# Binding an ASCH Domain: A Minibinder Worked Example

The target is an ASCH domain-containing protein from Lactobacillaceae, possibly shown here as one domain of a longer chain. The binder is a 63-residue minibinder. Structures and outcomes alike are computed, a prediction model's view of the interface and not a laboratory result.

Target sequence: MNPAVYFEQAKQVLNLPADAKLTSAYKFGDQAEQTNQLGALVVAGTKTATASAADLYEADEPLPQVGEYDVVLDANDEPLCVTKTDSVTIKPFSEVDATHAYREGEGDRSLAYWRQVHQDFFEAEYQEMGRKFDLEQAPIVLEQFHVIYPVKSEVSDFSD

Starting binder sequence: MKVRYEPDEELREIQGAIQIFKAIFSSGDRDNSSLMRAILDFFRDSFDEEDFILVIMLLLDSQ

Structure prediction before any mutation:
């Protein structure tokens, strides 16, 4: 399903404001298995945060903003869910803390795991742009979000 | 983890066309038939058959 059609469906089901806009459609990682694993963590409510490099935004590309709606895609570019952005902060990479790492929900959810994976990820991303990643000072955009669509069923908790 | 976050100009164009469709349909302005045709042609070019049918059904149901 096209992400814009998916969002139109979500707007009608949730009765969102007429001026509600889909800001982006995106997926995590660059490997199909990882993309599907991370997307599933978002749908499950385990992953409620993400990080991106502020330096790598284009001059005409706005930073994420609180209240934005996004579509998370699977490895086949099919919509998994709609999210709403709850918070946006910028911190040096060295100052990203264990609370953020836990909210990203990746691996063992530890800060050590988060730092290693994101150092490798950002080093590659900066190199692709012909730049050097500053492990201490690189400004990192930290987003928190939650799933708004599909609507969670009240009888979905089977693990009681 | 890795976030591929780019502005999607196609998403903006599709959403703009959806808003124009809604405005024309809710107004009942029959003189906008050429604009409605252009929007429907844009949807046909933008979507596969399943999504095209779905978006039209969603828009007609919303009235």
């Amino acid at each position: 399903m096209n992400p814009a059609v998916y969002f139109e469906q979500a707007k009608q089901v949730l009765n969102l404001p007429a001026d509600a806009k889909l800001t982006s459609a995106y997926k995590f990682g660059d490997q199909a298995e990882q993309t599907n694993q991370l997307g599933a963590l978002v749908v499950a409510g385990t992953k409620t945060a993400t990080a991106s490099a502020a330096d790598l935004y284009e001059a005409d590309e706005p930073l994420p903003q609180v209240g934005e709606y996004d579509v998370v895609l699977d490895a086949n570019d099919e919509p998994l869910c709609v999210t709403k952005t709850d918070s946006v902060t910028i911190k040096p990479f060295s100052e990203v803390d264990a609370t953020h790492a836990y909210r990203e929900g990746e691996g063992d959810r530890s800060l050590a795991y988060w730092r290693q994976v994101h150092q490798d990820f950002f080093e590659a991303e900066y190199q692709e742009m012909g730049r050097k990643f500053d492990l201490e000072q690189a400004p990192i955009v930290l987003e928190q979000f939650h799933v708004i669509y599909p609507v969670k069923s009240e009888v979905s908790d089977f693990s009681d | 983890m890795k976030v591929r976050y780019e502005p999607d100009e196609e998403l903006r164009e599709i959403q703009g066309a959806i808003q124009i469709f809604k405005a024309i349909f809710s107004s009942g302005d029959r003189d906008n038939s050429s604009l409605m045709r252009a929007i429907l042609d844009f949807f046909r070019d933008s979507f596969d058959e399943e999504d095209f049918i779905l978006v039209i059904m969603l828009l007609l149901d919303s009235q």

The site combines the target's N-terminal helical region, a neighboring strand around Ser24 to Phe28, and nearby loops. It offers greasy patches, exposed strand backbone and scattered charges. In the starting model, the binder's helices 1 and 3 lie against the helical region. Each mutant below is compared with the parent sequence, the best design so far. Only a mutant predicted to bind better becomes the new parent; the swaps of any other are dropped.

## The loop leading into helix 1

The first mutant carries p.Tyr5Val, p.Glu6Met and p.Asp8Arg. Tyr5 and Glu6 sit in the loop, Asp8 at the start of helix 1, and none has a steady target contact. It seems that this triple mutant binds the target more strongly than the parent, by prediction, so all three swaps are carried forward. Val5 now pairs backbone to backbone with the target's Ala25 and packs against Lys27, Leu73 and Asp77. Met6 rests on Pro3, while Arg8 makes only slight contact with Thr23, Glu61 and Pro62. The new nonpolar contacts probably help, but the swaps' shares cannot be separated.

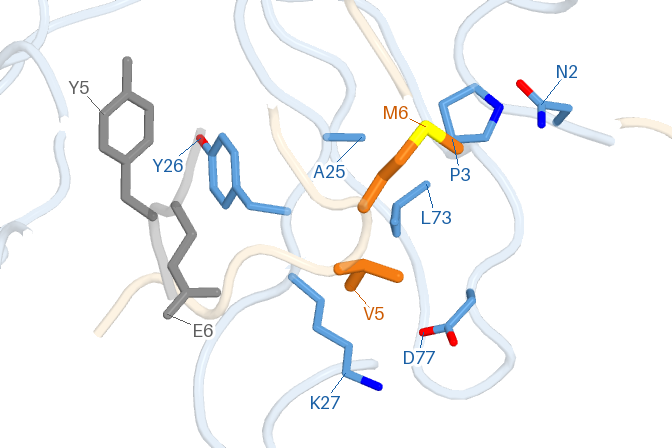
p.Tyr5Val and p.Glu6Met near the target's Pro3, Ala25, Lys27 and Leu73, with old side chains gray, new ones orange and target residues blue. Throughout, dashed lines are the polar contacts of just the one model drawn; the text follows the consensus of the predictions, so the two can differ.

## Helix 3 against the helical region

The next mutant combines p.Ile18Lys, p.Leu54Ala and p.Val55Gly. Ile18, on helix 1, lightly meets the target's Glu8; on helix 3, Leu54 packs against Met1 and Val5, and Val55 against Val5. Following these swaps, predicted binding is greatly reduced. The model no longer settles on a reliable placement, so no new contacts can be read. Loss of nonpolar surface is a likely cause, though no single swap can be blamed.

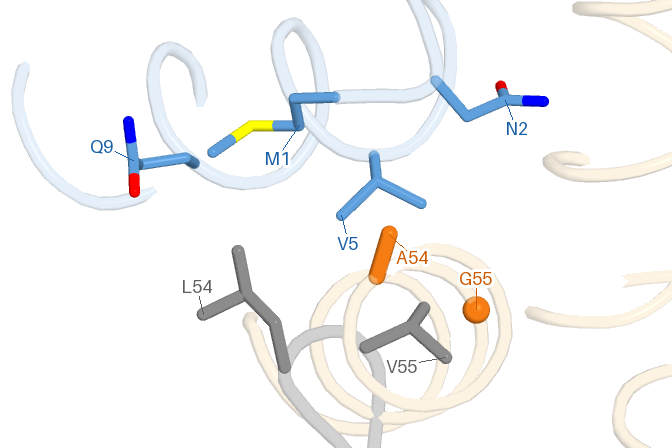
p.Leu54Ala and p.Val55Gly near the target's Met1, Asn2, Val5 and Gln9.

p.Leu58Ile lies further along helix 3. Leu58 packs against the target's Gln9 and Gln12, and its backbone hydrogen-bonds to Gln12. The binder bearing this swap is predicted to perform about like the parent. Ile58 packs against Glu8 and Gln9 without the Gln12 bond; Arg8 gains contact with Glu61 and Ile18 with Glu8, while Leu59 loses Glu8. Isoleucine matches leucine in size and greasiness, which may be why little changes.

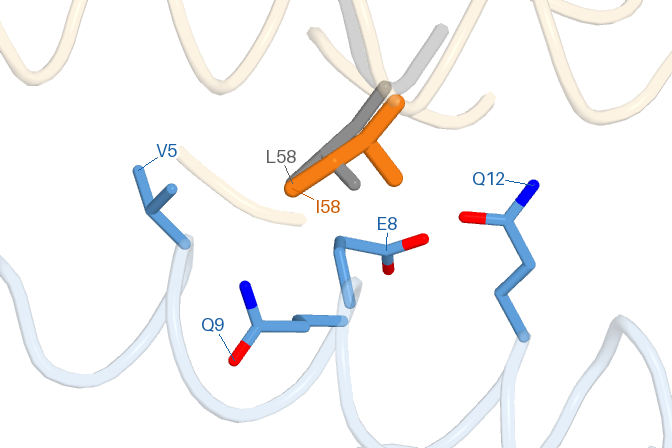
p.Leu58Ile near the target's Val5, Glu8, Gln9 and Gln12.

## The amino terminus and strand 1

p.Met1Gly strips the side chain from the binder's first residue. Met1 pairs through its backbone with the target's Gly29 and Ala51 and packs against His118 and Phe121. By prediction, this swap seems not to matter much for binding. Gly1 keeps only the Gly29 pairing, and Arg8 picks up Glu61. The methionine side chain apparently adds little here.

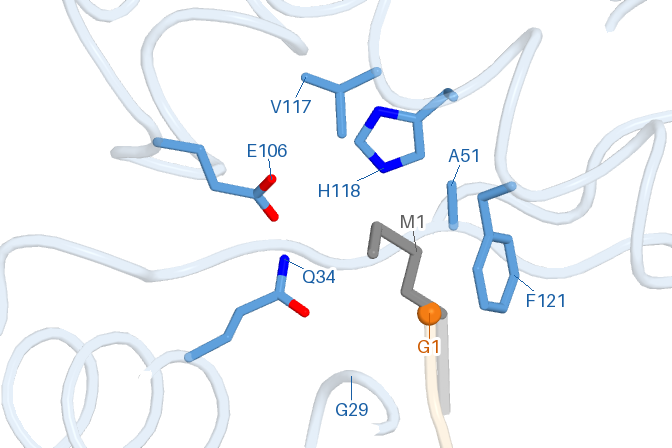
p.Met1Gly near the target's Gly29, Ala51, His118 and Phe121.

p.Arg4Asn falls on strand 1, where Arg4 packs against the target's Glu61 and forms a salt bridge with it. It seems that the Asn4 variant binds the target more strongly than the parent, by prediction, and the swap is carried forward. Asn4 only grazes Ser24, Ala25, Tyr26 and Glu61, while Leu58 gains contact with Glu8. The contacts do not explain a gain that comes with the loss of a salt bridge.

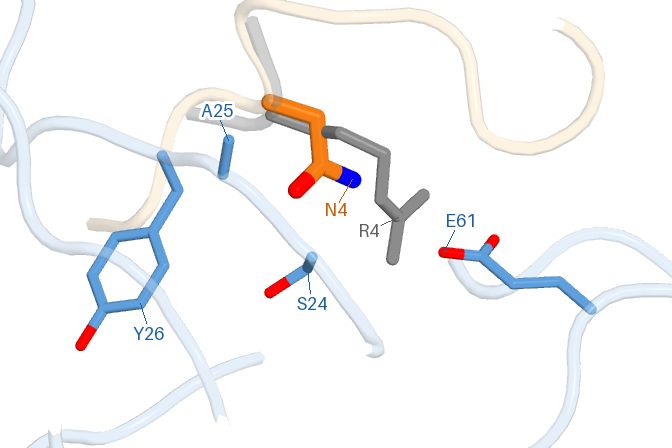
p.Arg4Asn near the target's Ser24, Ala25, Tyr26 and Glu61.

p.Met1Ser returns to the terminus. In the current parent, Met1 pairs with the target's Gly29 and Ala51 and packs against Gly29 and Phe121. Following this swap, predicted binding is essentially unaltered. Ser1 keeps the Gly29 pairing and the Phe121 contact but loses Ala51; Leu58 also loses Glu8. As with glycine, a small residue seems sufficient.

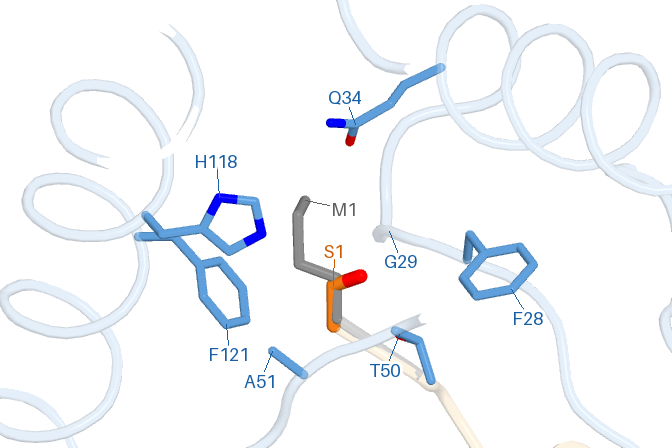
p.Met1Ser near the target's Gly29, Ala51, His118 and Phe121.

## A charged spot on helix 1, and strand 1 again

p.Lys22Arg exchanges one positive side chain for another. Lys22 forms a salt bridge with the target's Glu8, though the like-charged Lys11 is close by. The binder bearing this swap is predicted to perform about like the parent. Arg22 keeps both relationships and adds packing on Ala18. The preserved charge probably accounts for the similar result.

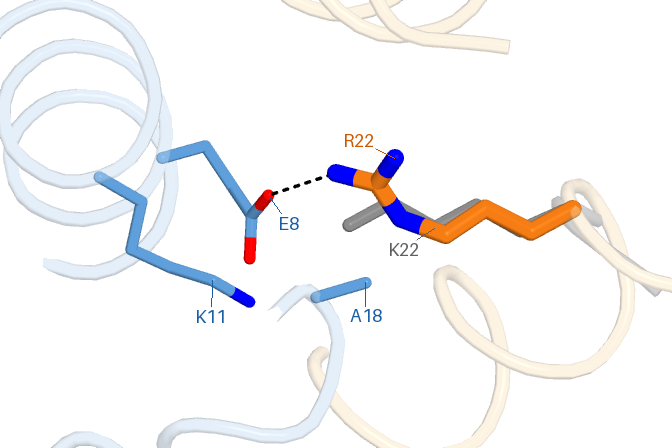
p.Lys22Arg near the target's Glu8, Lys11 and Ala18.

The following mutant joins p.Lys2Ile, p.Lys22Arg and p.Phe47Tyr. Lys2, on strand 1, packs against the target's Tyr26 and Phe28 and forms a salt bridge with Glu143. Lys22 bridges to Glu8, and Phe47, in a loop, packs against Asn2 and Val5. By prediction, the combination seems to hurt binding badly. Ile2 keeps its packing but cannot form the salt bridge; Arg22 and Tyr47 keep their parents' contacts. Since p.Lys22Arg alone changes little, suspicion falls on the other two swaps, singly or together.

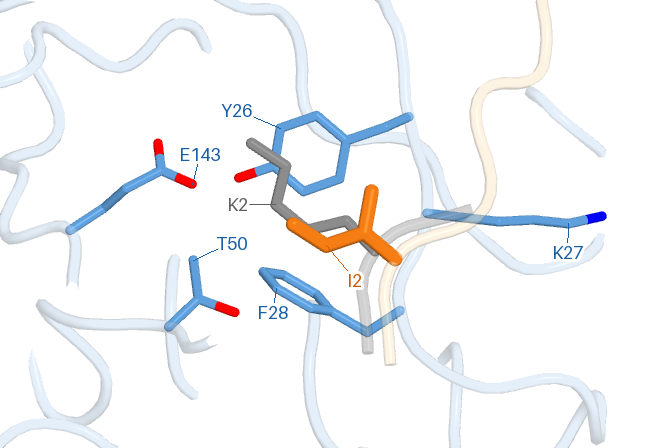
p.Lys2Ile near the target's Tyr26, Phe28 and Glu143.

## Loop position 5 and the face of helix 1

p.Val5Arg places a long, charged side chain in the loop. Val5 pairs through its backbone with the target's Ala25 and packs against Tyr26, Lys27, Leu73 and Asp77. It seems that the Arg5 variant binds the target less strongly than the parent, by prediction. Arg5 merely brushes Ala25 and Tyr26, and Leu58 loses Glu8. A bulky, charged group probably suits this spot less well than compact, nonpolar valine.

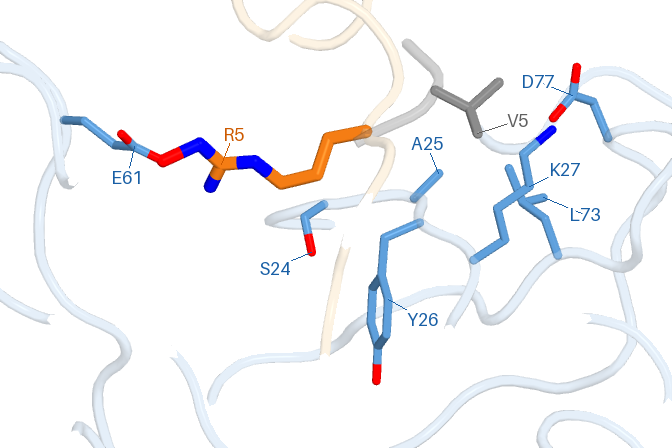
p.Val5Arg near the target's Ala25, Tyr26, Lys27, Leu73 and Asp77.

p.Gln15Lys sits on helix 1. Gln15 packs against the target's Lys21 and Leu22, and its side chain hydrogen-bonds to the backbone of Leu22. Following this swap, predicted binding is greatly reduced. Lys15 retains only the Lys21 packing, and Val5 loses Tyr26. Placing a positive charge beside Lys21 is likely unfavorable.

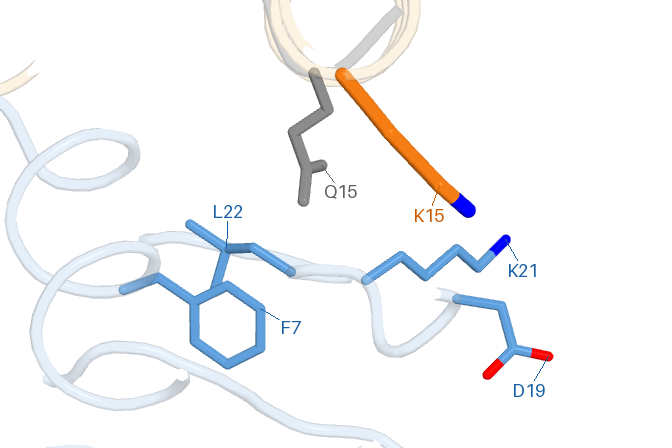
p.Gln15Lys near the target's Lys21 and Leu22.

p.Lys22Tyr replaces the lysine that bridges to the target's Glu8 near Lys11. The binder bearing this swap is predicted to perform about like the parent. Tyr22 hydrogen-bonds to Glu8 and packs against Ala18; the binder's Gln19 gains the target's Asp19, while Val5 loses Tyr26. The new hydrogen bond may compensate for the lost salt bridge.

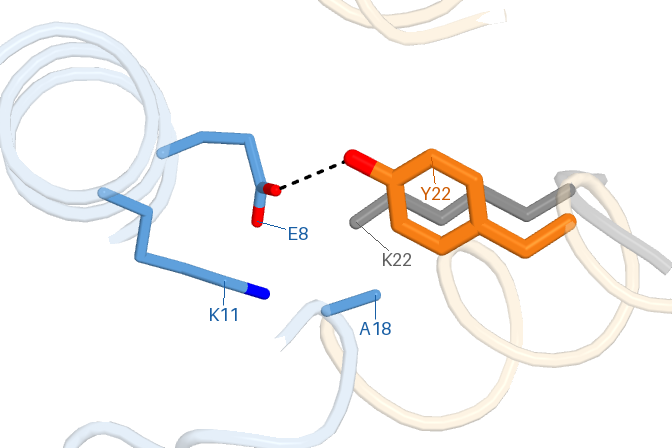
p.Lys22Tyr near the target's Glu8, Lys11 and Ala18.

## The terminus, the loop and the strand revisited

p.Met1Trp puts a large aromatic ring where Met1 pairs with the target's Gly29 and Ala51 and packs against Gly29 and Phe121. By prediction, this swap seems to hurt binding. Trp1 keeps the Gly29 pairing and packs against Gly29, Asp30 and Phe121. Losing Ala51 cannot explain the drop, because the glycine and serine variants lose it too; excess bulk is a possible reason.

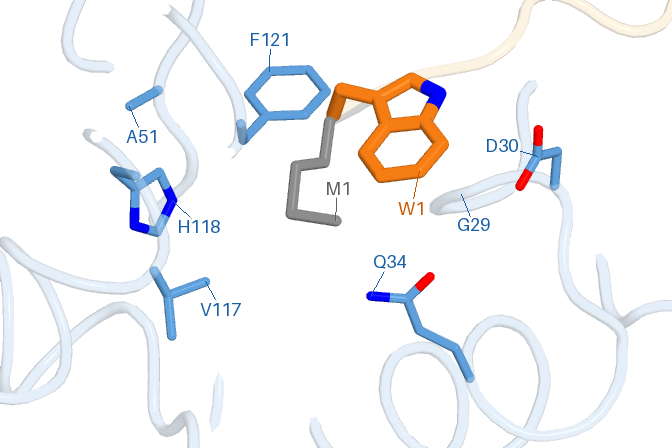
p.Met1Trp near the target's Gly29, Asp30, Ala51 and Phe121.

p.Met6Asn trades a greasy side chain for a polar one in the loop, where Met6 packs against the target's Pro3. It seems that the Asn6 variant binds the target about as strongly as the parent, by prediction. Asn6 still packs against Pro3 and adds Ala25, while Val5 loses Tyr26. The retained contact may explain the tolerance.

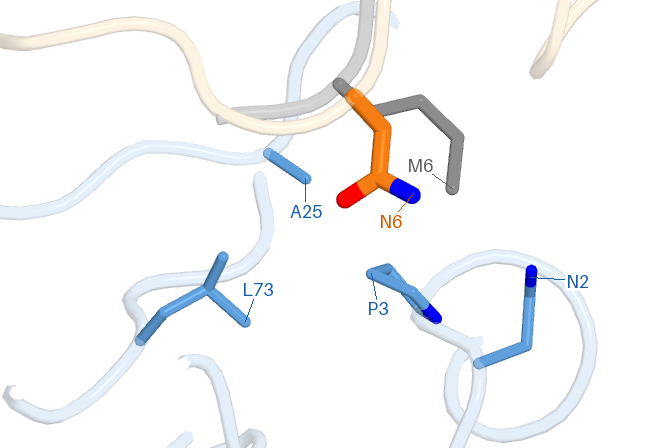
p.Met6Asn near the target's Asn2, Pro3 and Ala25.

Another triple mutant carries p.Lys2Gly, p.Ile14Leu and p.Ser62Asp. Lys2 packs against the target's Tyr26 and Phe28 and bridges to Glu143; Ile14, on helix 1, packs against Ala4; Ser62, on helix 3, lightly touches Gln12. Following these swaps, predicted binding is reduced. Gly2 only skims Tyr26, Lys27 and Phe28, Leu14 still packs against Ala4, and Asp62 packs against Gln12 but lies near like-charged Glu8. Losing the lysine's interactions may contribute, but the swaps are not separated.

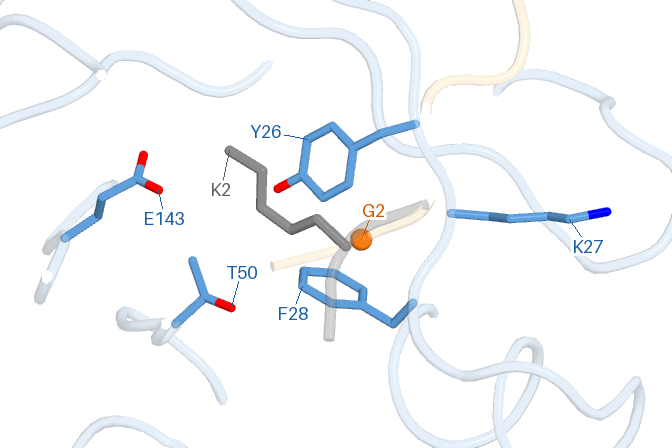
p.Lys2Gly near the target's Tyr26, Phe28 and Glu143.

## The greasy faces of helices 3 and 1

p.Leu58Val trims a helix 3 side chain that packs against the target's Glu8 and Gln9. The binder bearing this swap is predicted to underperform the parent. Yet Val58 keeps both contacts and adds a backbone hydrogen bond to Gln12, which Ser62 now also packs against. The contacts do not explain the drop; valine's smaller nonpolar surface may.

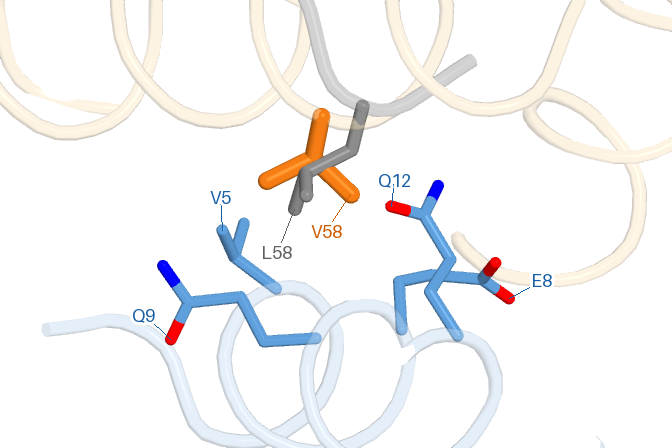
p.Leu58Val near the target's Val5, Glu8, Gln9 and Gln12.

The same swap then appears with p.Val3Ile and p.Phe47Tyr. Val3 pairs through its backbone with the target's Lys27, Phe47 packs against Asn2 and Val5, and Leu58 against Glu8 and Gln9. By prediction, the trio seems to hurt binding badly. Ile3 keeps its pairing and adds Gly29 and Asp30. Tyr47 packs against Met1 and Asn2, and its side chain bonds to the Asn2 backbone. Val58 meets Val5 and Glu8, with a backbone bond to Gln12. Ile14 gains Asn2, and Ile18 gains Ala4 and Val5, but Asp51 loses its packing on Met1 and its bond to the Asn2 backbone; Lys22 moves away from Lys11. p.Leu58Val probably accounts for part of the drop, while the other two shares stay unresolved.

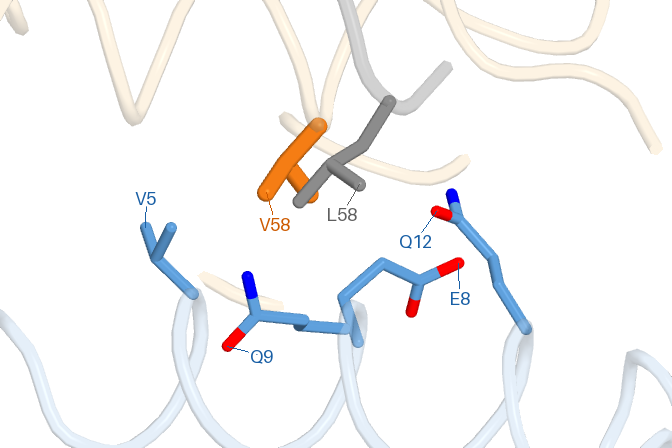
p.Leu58Val, from the mutant with p.Val3Ile and p.Phe47Tyr, near the target's Val5, Glu8, Gln9 and Gln12.

p.Leu11Gln puts a polar side chain on helix 1, where Leu11 packs against the target's Leu22 and Ser24. It seems that the Gln11 variant binds the target much less strongly than the parent, by prediction. Gln11 only grazes Leu22, Thr23, Ser24 and Ala25, and Val5 loses Tyr26. Glutamine is probably too polar to replace leucine's nonpolar contact.

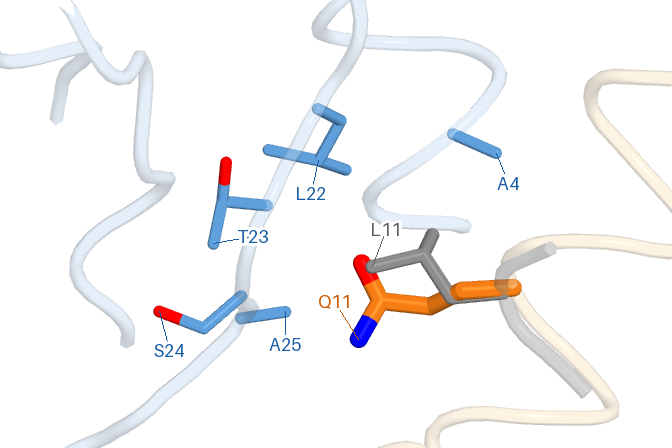
p.Leu11Gln near the target's Leu22, Thr23, Ser24 and Ala25.

## What this target wants from a binder

The best design overall is the parent that emerged with p.Arg4Asn, carrying p.Arg4Asn, p.Tyr5Val, p.Glu6Met and p.Asp8Arg. It is predicted to bind far more strongly than the starting design.

Final binder sequence: MKVNVMPREELREIQGAIQIFKAIFSSGDRDNSSLMRAILDFFRDSFDEEDFILVIMLLLDSQ

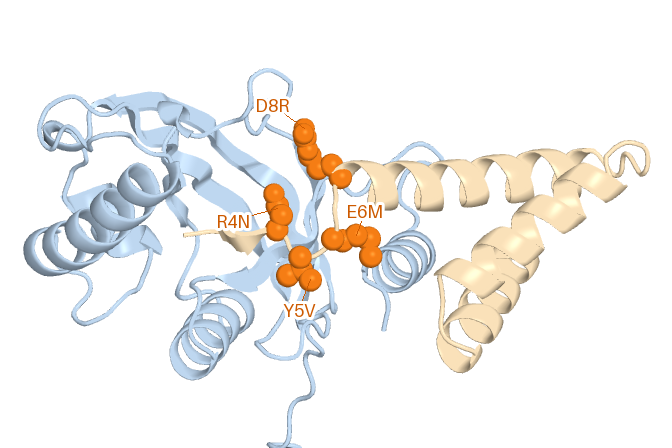
The whole final complex, with the target pale blue, the binder pale orange and the side chains that differ from the start as orange spheres.

The predictions favor a nonpolar anchor on helix 1, leucine at position 11, beside glutamine at position 15, which reaches the target's Leu22 backbone. They disfavor glutamine at 11 and lysine at 15. In the loop, position 5 favors compact valine over arginine, while position 6 accepts methionine or asparagine. Position 4 favors asparagine over arginine, for reasons the contacts leave open.

On helix 3, position 58 suits leucine, tolerates isoleucine (tested before p.Arg4Asn) and disfavors valine. Leu54 and Val55 probably matter as greasy contacts, though they were changed only together with Ile18. Position 22 needs a partner for the target's Glu8: lysine, arginine or tyrosine will do. Position 1 tolerates small residues but not tryptophan.

Keeping Lys2, with its salt bridge to Glu143, and Phe47 looks prudent, but both were changed only in combinations, so their individual value remains uncertain. The broad lesson is to match greasy side chains to nonpolar patches, place charge opposite its complement, and avoid assuming that an added contact, or even a salt bridge, improves predicted binding.